# Edits to a minibinder against carbon monoxide dehydrogenase subunit G

The target was carbon monoxide dehydrogenase subunit G from the Terrabacteria group.

Target sequence: MQLSGSHTLNATREQVWAALQDPAVLARCVPGVKDLSPDGPDRFRGSVDFQVGPVKGTYQGFLTMRNATPPESMTLDLEAKAPVGIIRATGVMQLQQQGNATVLTWTGSPQLSGMLATLGARLLPSVAQQMAGKFFSKLEVEAQRKPGGVTV

Starting binder sequence: NNESISDEDGYRLFKALYILQYAKDNGIKLSEKTKKKLKKFMRKVFKKFGFSDEEIEEILKEYFS

Predicted complex (target, then binder):
């Protein structure tokens, strides 16, 4: 299953890129993440409270950053593990400067396994789009705080 | 729908799915009494969430097959 979206962020591409490289920012942008701690090169782990449809639980979360072409594109590999199943997603993000704003496009390929697959597959596309919307709304605010903004 | 799922019901559903997964992984057969209790709870939660009756029975058939 492949999903995609596009978001216009009111911050420059350099600001958006700087925010995406900051683990503390990412932890604030992803709902339910408490902390991200290093777990290897370009890899982080943390506890995530996550809801898939009616199921609410705590997962061990992992994030891997790869294939970065600064300040233009990057790939994020996401994983959330629990006894009930595993949620995996690979997301490719591309940033394009548009005036003083950034158009961020993303494609994602989420996968569910275990008991979550039966339930989550019915809701995954809409949950993913809603989560992406929340993530990028918070990312916009965080990016606006980074150096490299423009003067009107 | 007009009802929302409490956080408590969401966590209990998580536990119910853990029980089903654990039983499958370890070859444990749940008693008919336990199955009936889990199904009743899951129907209630899924209906509150907004699944149709047909969707709910398909999900339960998968979980308890």
């Amino acid at each position: 299953m492949q999903l995609s979206g596009s978001h216009t962020l009111n911050a420059t591409r350099e600001q958006v890129w700087a925010a995406l490289q900051d683990p503390a920012v990412l932890a604030r942008c992803v709902p339910g993440v408490k902390d991200l701690s290093p777990d290897g090169p370009d890899r982080f782990r943390g506890s995530v409270d996550f809801q898939v449809g009616p199921v609410k639980g705590t997962y061990q979360g992992f994030l891997t950053m790869r294939n970065a072409t600064p300040p233009e594109s990057m790939t994020l590999d996401l994983e959330a593990k629990a006894p009930v199943g595993i949620i995996r997603a690979t997301g490719v993000m591309q940033l394009q400067q548009q005036g003083n704003a950034t158009v961020l496009t993303w494609t994602g390929s989420p996968q569910l396994s275990g008991m979550l697959a039966t339930l989550g597959a019915r809701l995954l596309p809409s949950v993913a789009q809603q989560m992406a919307g929340k993530f990028f709304s918070k990312l916009e605010v965080e990016a606006q705080r980074k150096p490299g903004g423009v003067t009107v | 729908n007009n009802e929302s799922i409490s956080d408590e019901d969401g966590y209990r559903l998580f536990k119910a799915l853990y029980i089903l997964q654990y039983a499958k992984d370890n070859g444990i057969k749940l008693s008919e009494k336990t199955k009936k209790k889990l199904k009743k709870f899951m129907r209630k939660v899924f209906k509150k969430f907004g699944f149709s009756d047909e969707e709910i029975e398909e999900i339960l058939k998968e979980y308890f097959s």

All structures and changes in binding described here were computed, and none was measured.

(1) The I5V/Y18S/E62K candidate was predicted to bind far less avidly than the starting design, which served as the reference. Binder Ile5, in the N-terminal loop, had rested on target Pro54, Tyr18 in helix 1 on target Pro83, and Glu62 in helix 3 on target Thr118. The candidate could not be placed reliably on the target, so the loss could not be traced to one edit.

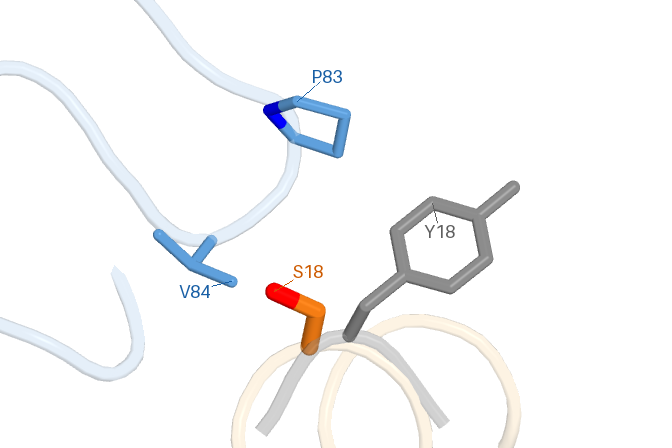
Y18S is laid onto the reference pose near target Pro83 and Val84, with the old side chain gray, the new one orange and target residues blue. These views use one predicted model apiece and draw its polar contacts as dashes; the discussion ignores those that don't recur across predictions.

(2) With G10D/L13M/F14E in helix 1, predicted binding was far weaker than for the reference. Binder Gly10 had made a backbone-to-backbone hydrogen bond with target Lys56, and Leu13 had covered target Pro54 and Val55. Binder Phe14 had nestled among target Val55, Lys56, Gly57, Tyr59, Ala82 and Val84. No dependable pose emerged, plausibly because carboxylates suited neither the close backbone approach nor that largely nonpolar patch.

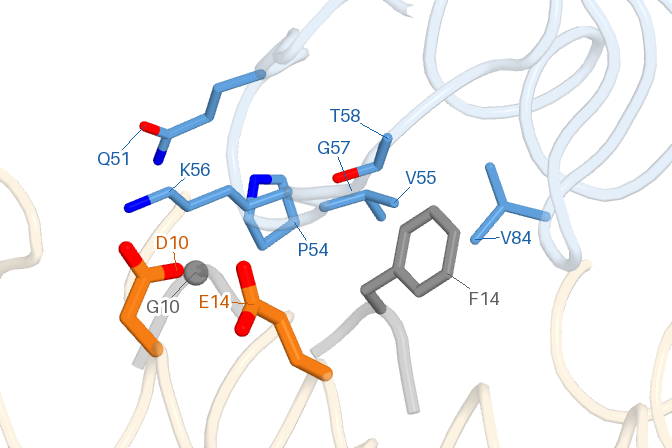
F14E and G10D are shown with target Val55, Lys56, Gly57 and Val84.

(3) The modelled grip of the L20I/Y63D candidate loosened sharply. Binder Leu20 in helix 1 had leaned on target Met115, while Tyr63 in helix 3 had touched target Met115 and Thr118 and hydrogen-bonded to the Met115 backbone. A charge beside the methionine, or a β-branched residue in the helix, may have been costly, but the new geometry was too uncertain to tell.

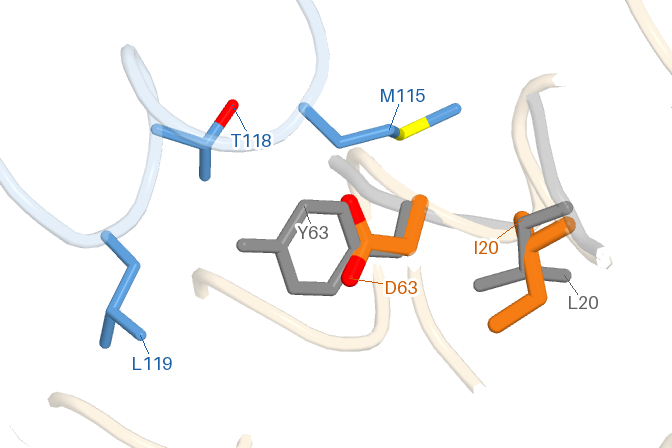
Y63D and L20I are overlaid on the reference pose beside target Met115, Thr118 and Leu119.

(4) For predicted binding, F14N/E58L was strongly detrimental. It put a small polar amide in place of the binder's Phe14 ring and removed the helix 3 carboxylate that had formed a salt bridge with target Arg122. Either loss could have mattered, and there was no trustworthy complex to inspect.

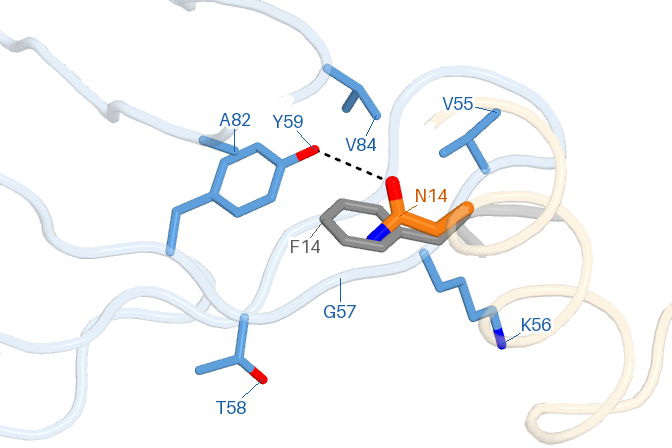
F14N is shown among target Val55, Tyr59, Ala82 and Val84.

(5) Once F14L/L20K was introduced, binding was expected to fall far below that of the reference. Leucine kept binder position 14 hydrophobic but lacked the ring's broad face, and lysine brought a charge to a position that had touched target Met115. Both could have impaired nonpolar packing, although the binding mode was unresolved.

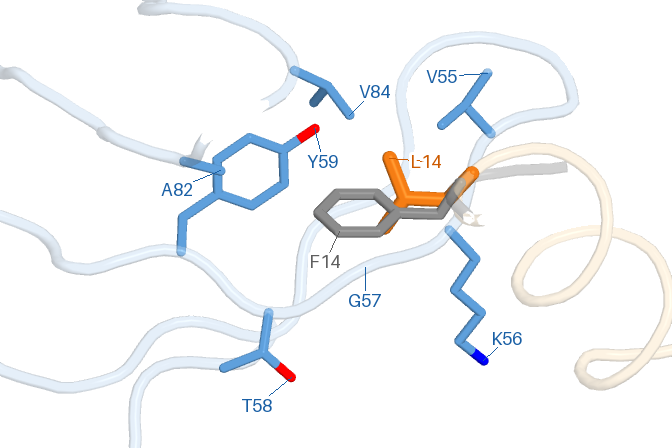
F14L is laid onto the reference pose near target Val55, Tyr59, Ala82 and Val84.

(6) In silico, the affinity of F14L/L20Q/E62S declined steeply, and no convincing pose was found. Binder position 20 was now polar but neutral, and serine shortened the side chain next to target Thr118. The repeat of F14L cast suspicion on losing the ring, though both candidates had also given up Leu20.

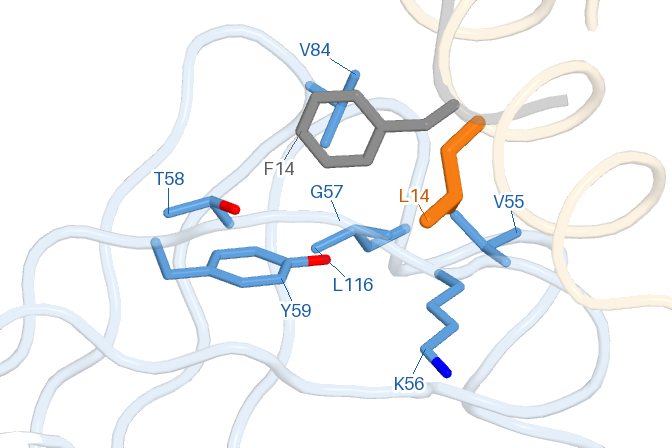
F14L is overlaid on the reference pose with target Val55, Tyr59, Val84 and Leu116.

(7) The V45L/F46Y/E62L candidate was predicted to bind much less avidly than the reference. In binder helix 2, Val45 had only grazed target Pro54, whereas Phe46 had lain against target Pro54 and Leu119. A hydroxyl may have been hard to bury there, but Glu62, by target Thr118, changed too, and the candidate's placement was unreliable.

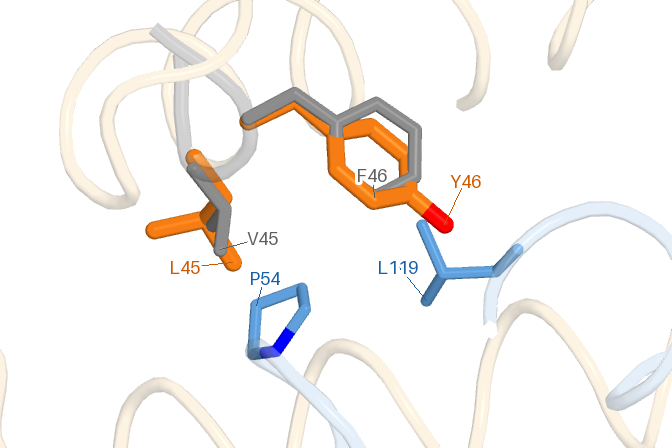
F46Y and V45L are set on the reference pose beside target Pro54 and Leu119.

(8) With Q21W/K24M/Y63R in place, computed binding was far weaker. Binder Gln21 and Lys24 in helix 1, together with Tyr63, had all bordered target Met115. A bulky indole or a new charge may have disturbed the fit around that methionine, though no credible pose was available to confirm it.

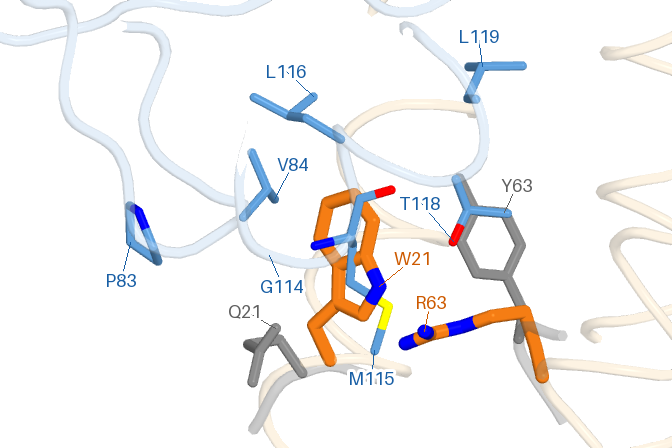
Q21W and Y63R are laid onto the reference pose around target Gly114, Met115 and Thr118.

(9) The predicted grip of L13I/F14L/F46V loosened greatly, leaving no well-defined complex. The three original binder residues had together covered target Pro54 and Val55 and nearby surfaces. Every replacement was nonpolar, which suggested that this region needed a particular size and shape as well as hydrophobicity.

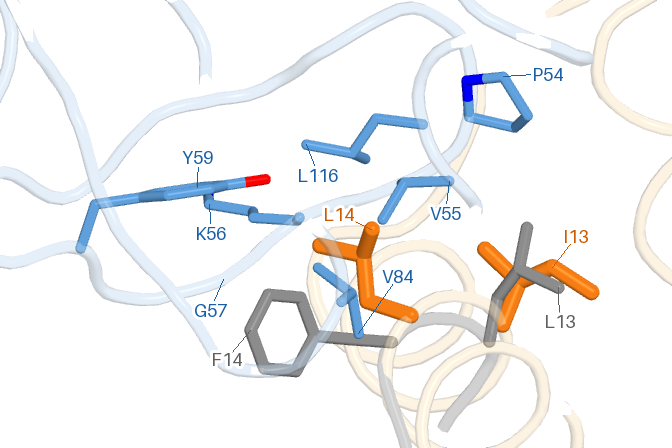
F14L and L13I are overlaid on the reference pose near target Pro54, Val55, Tyr59 and Val84.

(10) For modelled binding, D7E/G10D/F14I was severely detrimental. Binder Asp7 in helix 1 had formed a salt bridge with target Lys56, and glutamate kept that charge on a longer arm. The other edits added a side chain at the backbone hydrogen bond and removed the neighbouring ring. They seemed the likelier causes, but the new contacts could not be established.

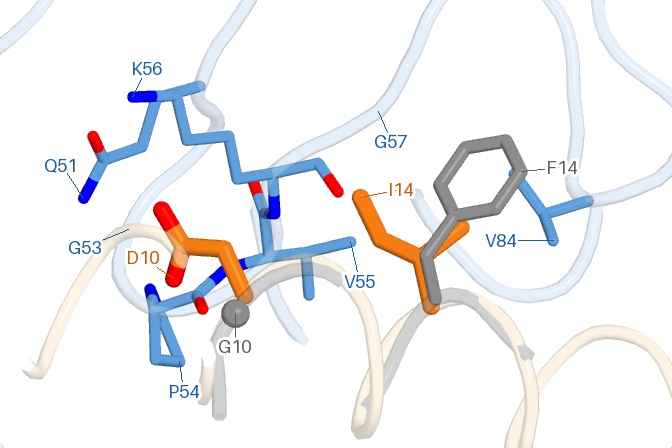
F14I and G10D are set on the reference pose with target Pro54, Val55, Lys56 and Gly57.

(11) With the change to G10A/F14A, binding was expected to decrease greatly. No charge was added, yet the binder again had no clear position on the target. Even a methyl group at position 10 may have obstructed the approach to target Lys56, or trimming Phe14 may have been enough by itself.

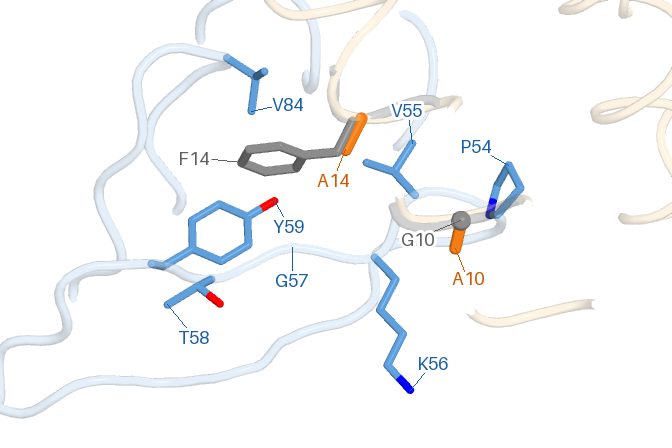
F14A and G10A are laid onto the reference pose near target Val55, Lys56, Gly57 and Tyr59.

(12) In silico, the affinity of L13M/F49Y improved, and this candidate became the reference. Binder Met13 kept the leucine's contacts with target Pro54 and Val55. Tyr49 in helix 2 lay against target Gly53, Pro54 and Leu123, as the phenylalanine had, while binder Phe51 in the following loop lost touch with target Leu119. Both edits preserved nonpolar packing, but the contacts did not explain the gain.

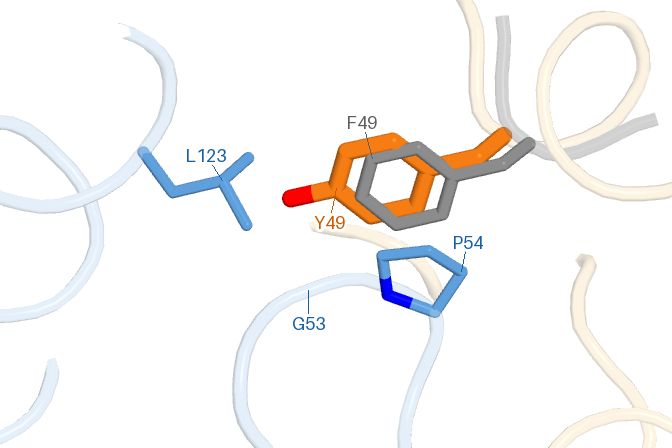
F49Y is shown against target Gly53, Pro54 and Leu123.

(13) The F14Y/L17M/L20T candidate was predicted to bind far less avidly than the new reference. Binder Tyr14 retained most of the phenylalanine's partners but lost target Tyr59. In helix 1, Met17 kept the leucine's contacts with target Val55, Val84 and Met115 and added Leu119, and binder Thr20 still met target Met115. The extra hydroxyl at position 14 or the smaller, more polar residue at 20 may have spoiled the fit, but neither was tested alone.

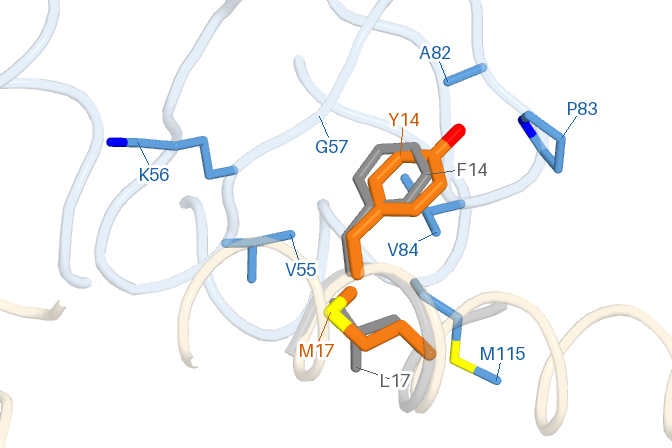
F14Y and L17M are shown with target Val55, Ala82, Val84 and Met115.

(14) With E3K/L17M/Y18S in place, predicted binding was stronger, and all three edits were carried forward. Binder loop position 3 had no lasting contact with the target before or after. Met17 held target Val55, Val84 and Met115 and also reached Leu116, while Ser18 still touched target Pro83. Elsewhere, binder Phe14 gained target Pro83, Phe51 regained target Leu119, and Glu62 hydrogen-bonded to target Thr118. A flexible methionine beside a small serine may have let helix 1 settle more snugly. The result also pointed to I5V as a possible cause of the loss in candidate 1, although the backgrounds differed.

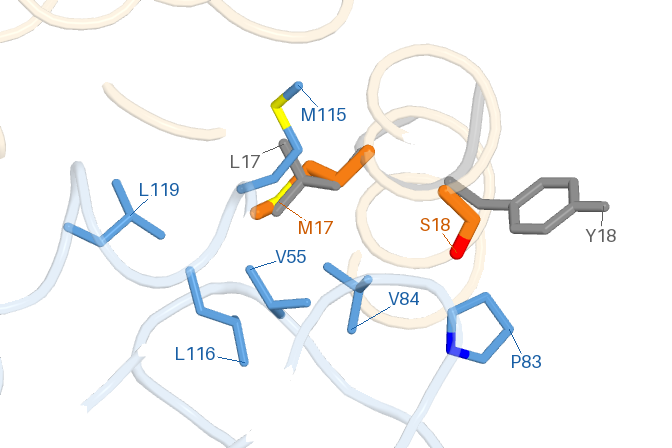
L17M and Y18S are shown near target Pro83, Val84, Met115 and Leu116.

(15) The modelled grip of G10E/F14L loosened drastically, and its pose was uncertain. Glutamate added bulk and charge where binder Gly10 had met the backbone of target Lys56, and leucine replaced a ring that had spanned from target Val55 to Pro83 and Val84. This fitted a need for the glycine, the phenylalanine or both.

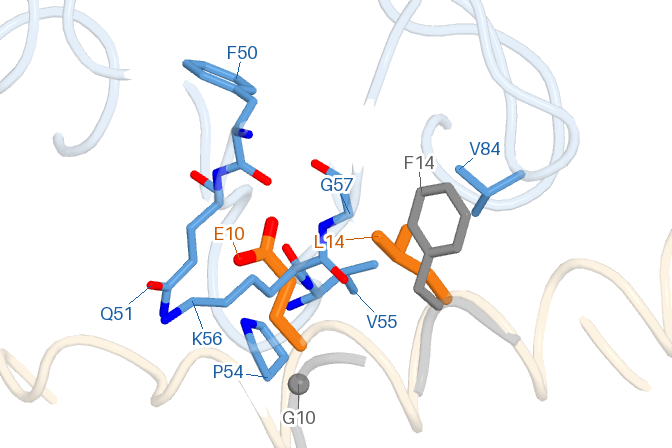
F14L and G10E are overlaid on the reference pose beside target Val55, Lys56, Gly57 and Val84.

(16) For computed binding, Q21L/Y49N was highly detrimental. Binder Gln21 had touched target Met115 and hydrogen-bonded to its backbone, a bond that a leucine side chain cannot make. Asparagine at 49 removed the ring that had covered target Gly53, Pro54 and Leu123. Both were plausible causes, and no reliable structure distinguished them.

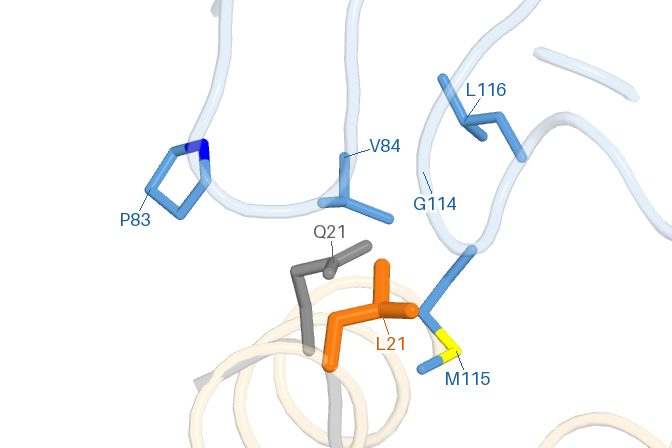
Q21L is set on the reference pose near target Val84, Gly114, Met115 and Leu116.

(17) Once E58K/E62T/Y63E was made in helix 3, binding was expected to decrease, and the reference stood. Binder Lys58 lost the salt bridge to target Arg122, and Thr62 only brushed target Thr118, without the former hydrogen bond. Glu63 stayed against target Met115 and Thr118 but bonded to Thr118 instead of the Met115 backbone. Binder Met17 also lost target Leu116. Reversing the charge beside the arginine may have contributed, though it was not isolated.

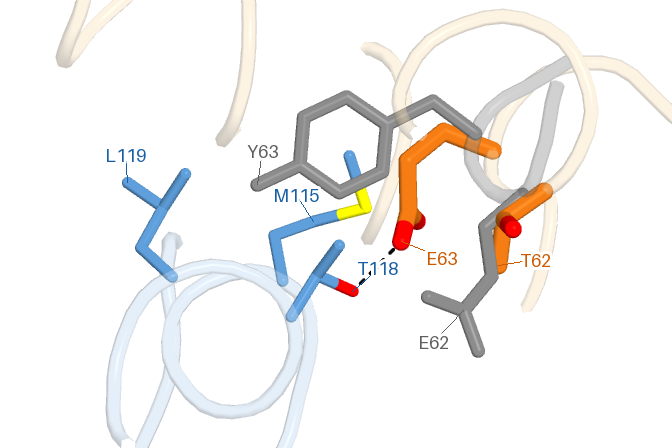
Y63E and E62T are shown with target Met115, Thr118 and Leu119.

(18) In silico, the affinity of E62K/Y63A improved, making it the reference. Binder Lys62 rested on target Thr118 without a hydrogen bond, and Ala63 only skimmed target Met115 and Thr118, giving up the tyrosine's bond to the backbone. Elsewhere, binder Ser18 gained a hydrogen bond to the backbone of target Val84, and Phe51 reached target Pro54. Binder Phe14 lost target Pro83, and Met17 lost target Val55 and Val84. Contacts at the edited sites did not account for the gain, which may have come from a shift in how the binder sat.

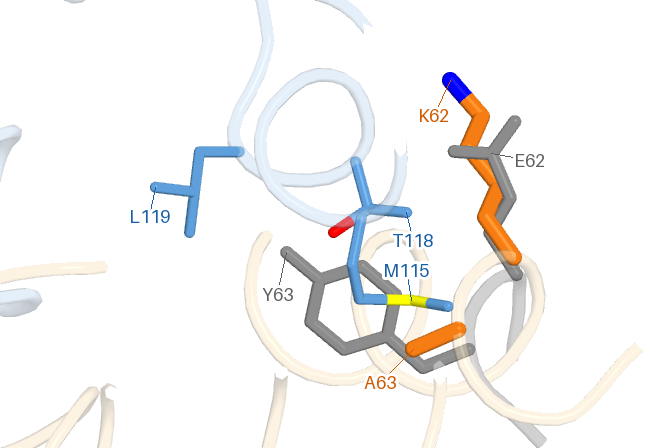
Y63A and E62K are shown with target Met115, Thr118 and Leu119.

Candidate 18 was the best design overall. It carried E3K/L13M/L17M/Y18S/F49Y/E62K/Y63A, had a confidently modelled interface and was predicted to bind far better than the starting design.

Final binder sequence: NNKSISDEDGYRMFKAMSILQYAKDNGIKLSEKTKKKLKKFMRKVFKKYGFSDEEIEEILKKAFS

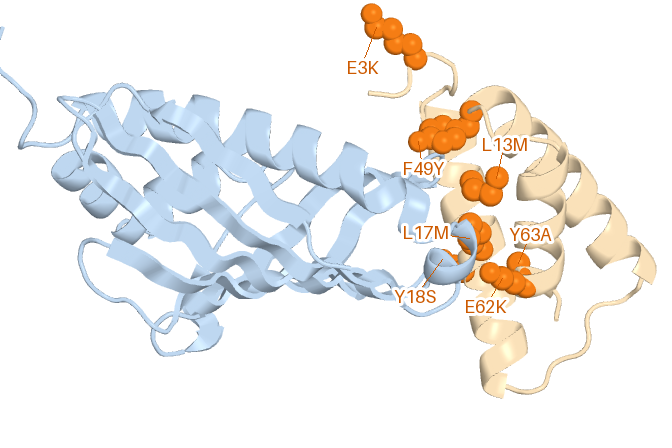
The whole final complex is shown with the target pale blue, the binder pale orange and the side chains that differ from the start as orange spheres.

Against this target, the predictions favored a binder whose first helix lay close along the strand from target Val55 to Tyr59. Binder Gly10 made the backbone hydrogen bond to target Lys56, Asp7 paired with that lysine's charge, and Phe14 spread its ring between the strand and target Ala82 and Val84. Around target Pro54, they favored nonpolar or aromatic binder side chains: Ile5, Met13, Phe46, Tyr49 and Phe51. Target Met115 was best served by hydrophobic Met17 and Leu20 and hydrogen-bonding Gln21 on the binder, with a small Ser18 nearby bonding to the backbone of target Val84. Binder helix 3 did not need an aromatic residue at 63, but it kept an acid facing target Arg122, Glu58 at the start and Glu55 in the final model.

The predictions disfavored candidates that added a side chain at binder position 10, replaced Phe14, Leu20, Gln21 or Phe46, removed the ring at 49 or put a charge at 63. Every candidate combined several edits, so these preferences were inferred, with the most repeated support for keeping Phe14.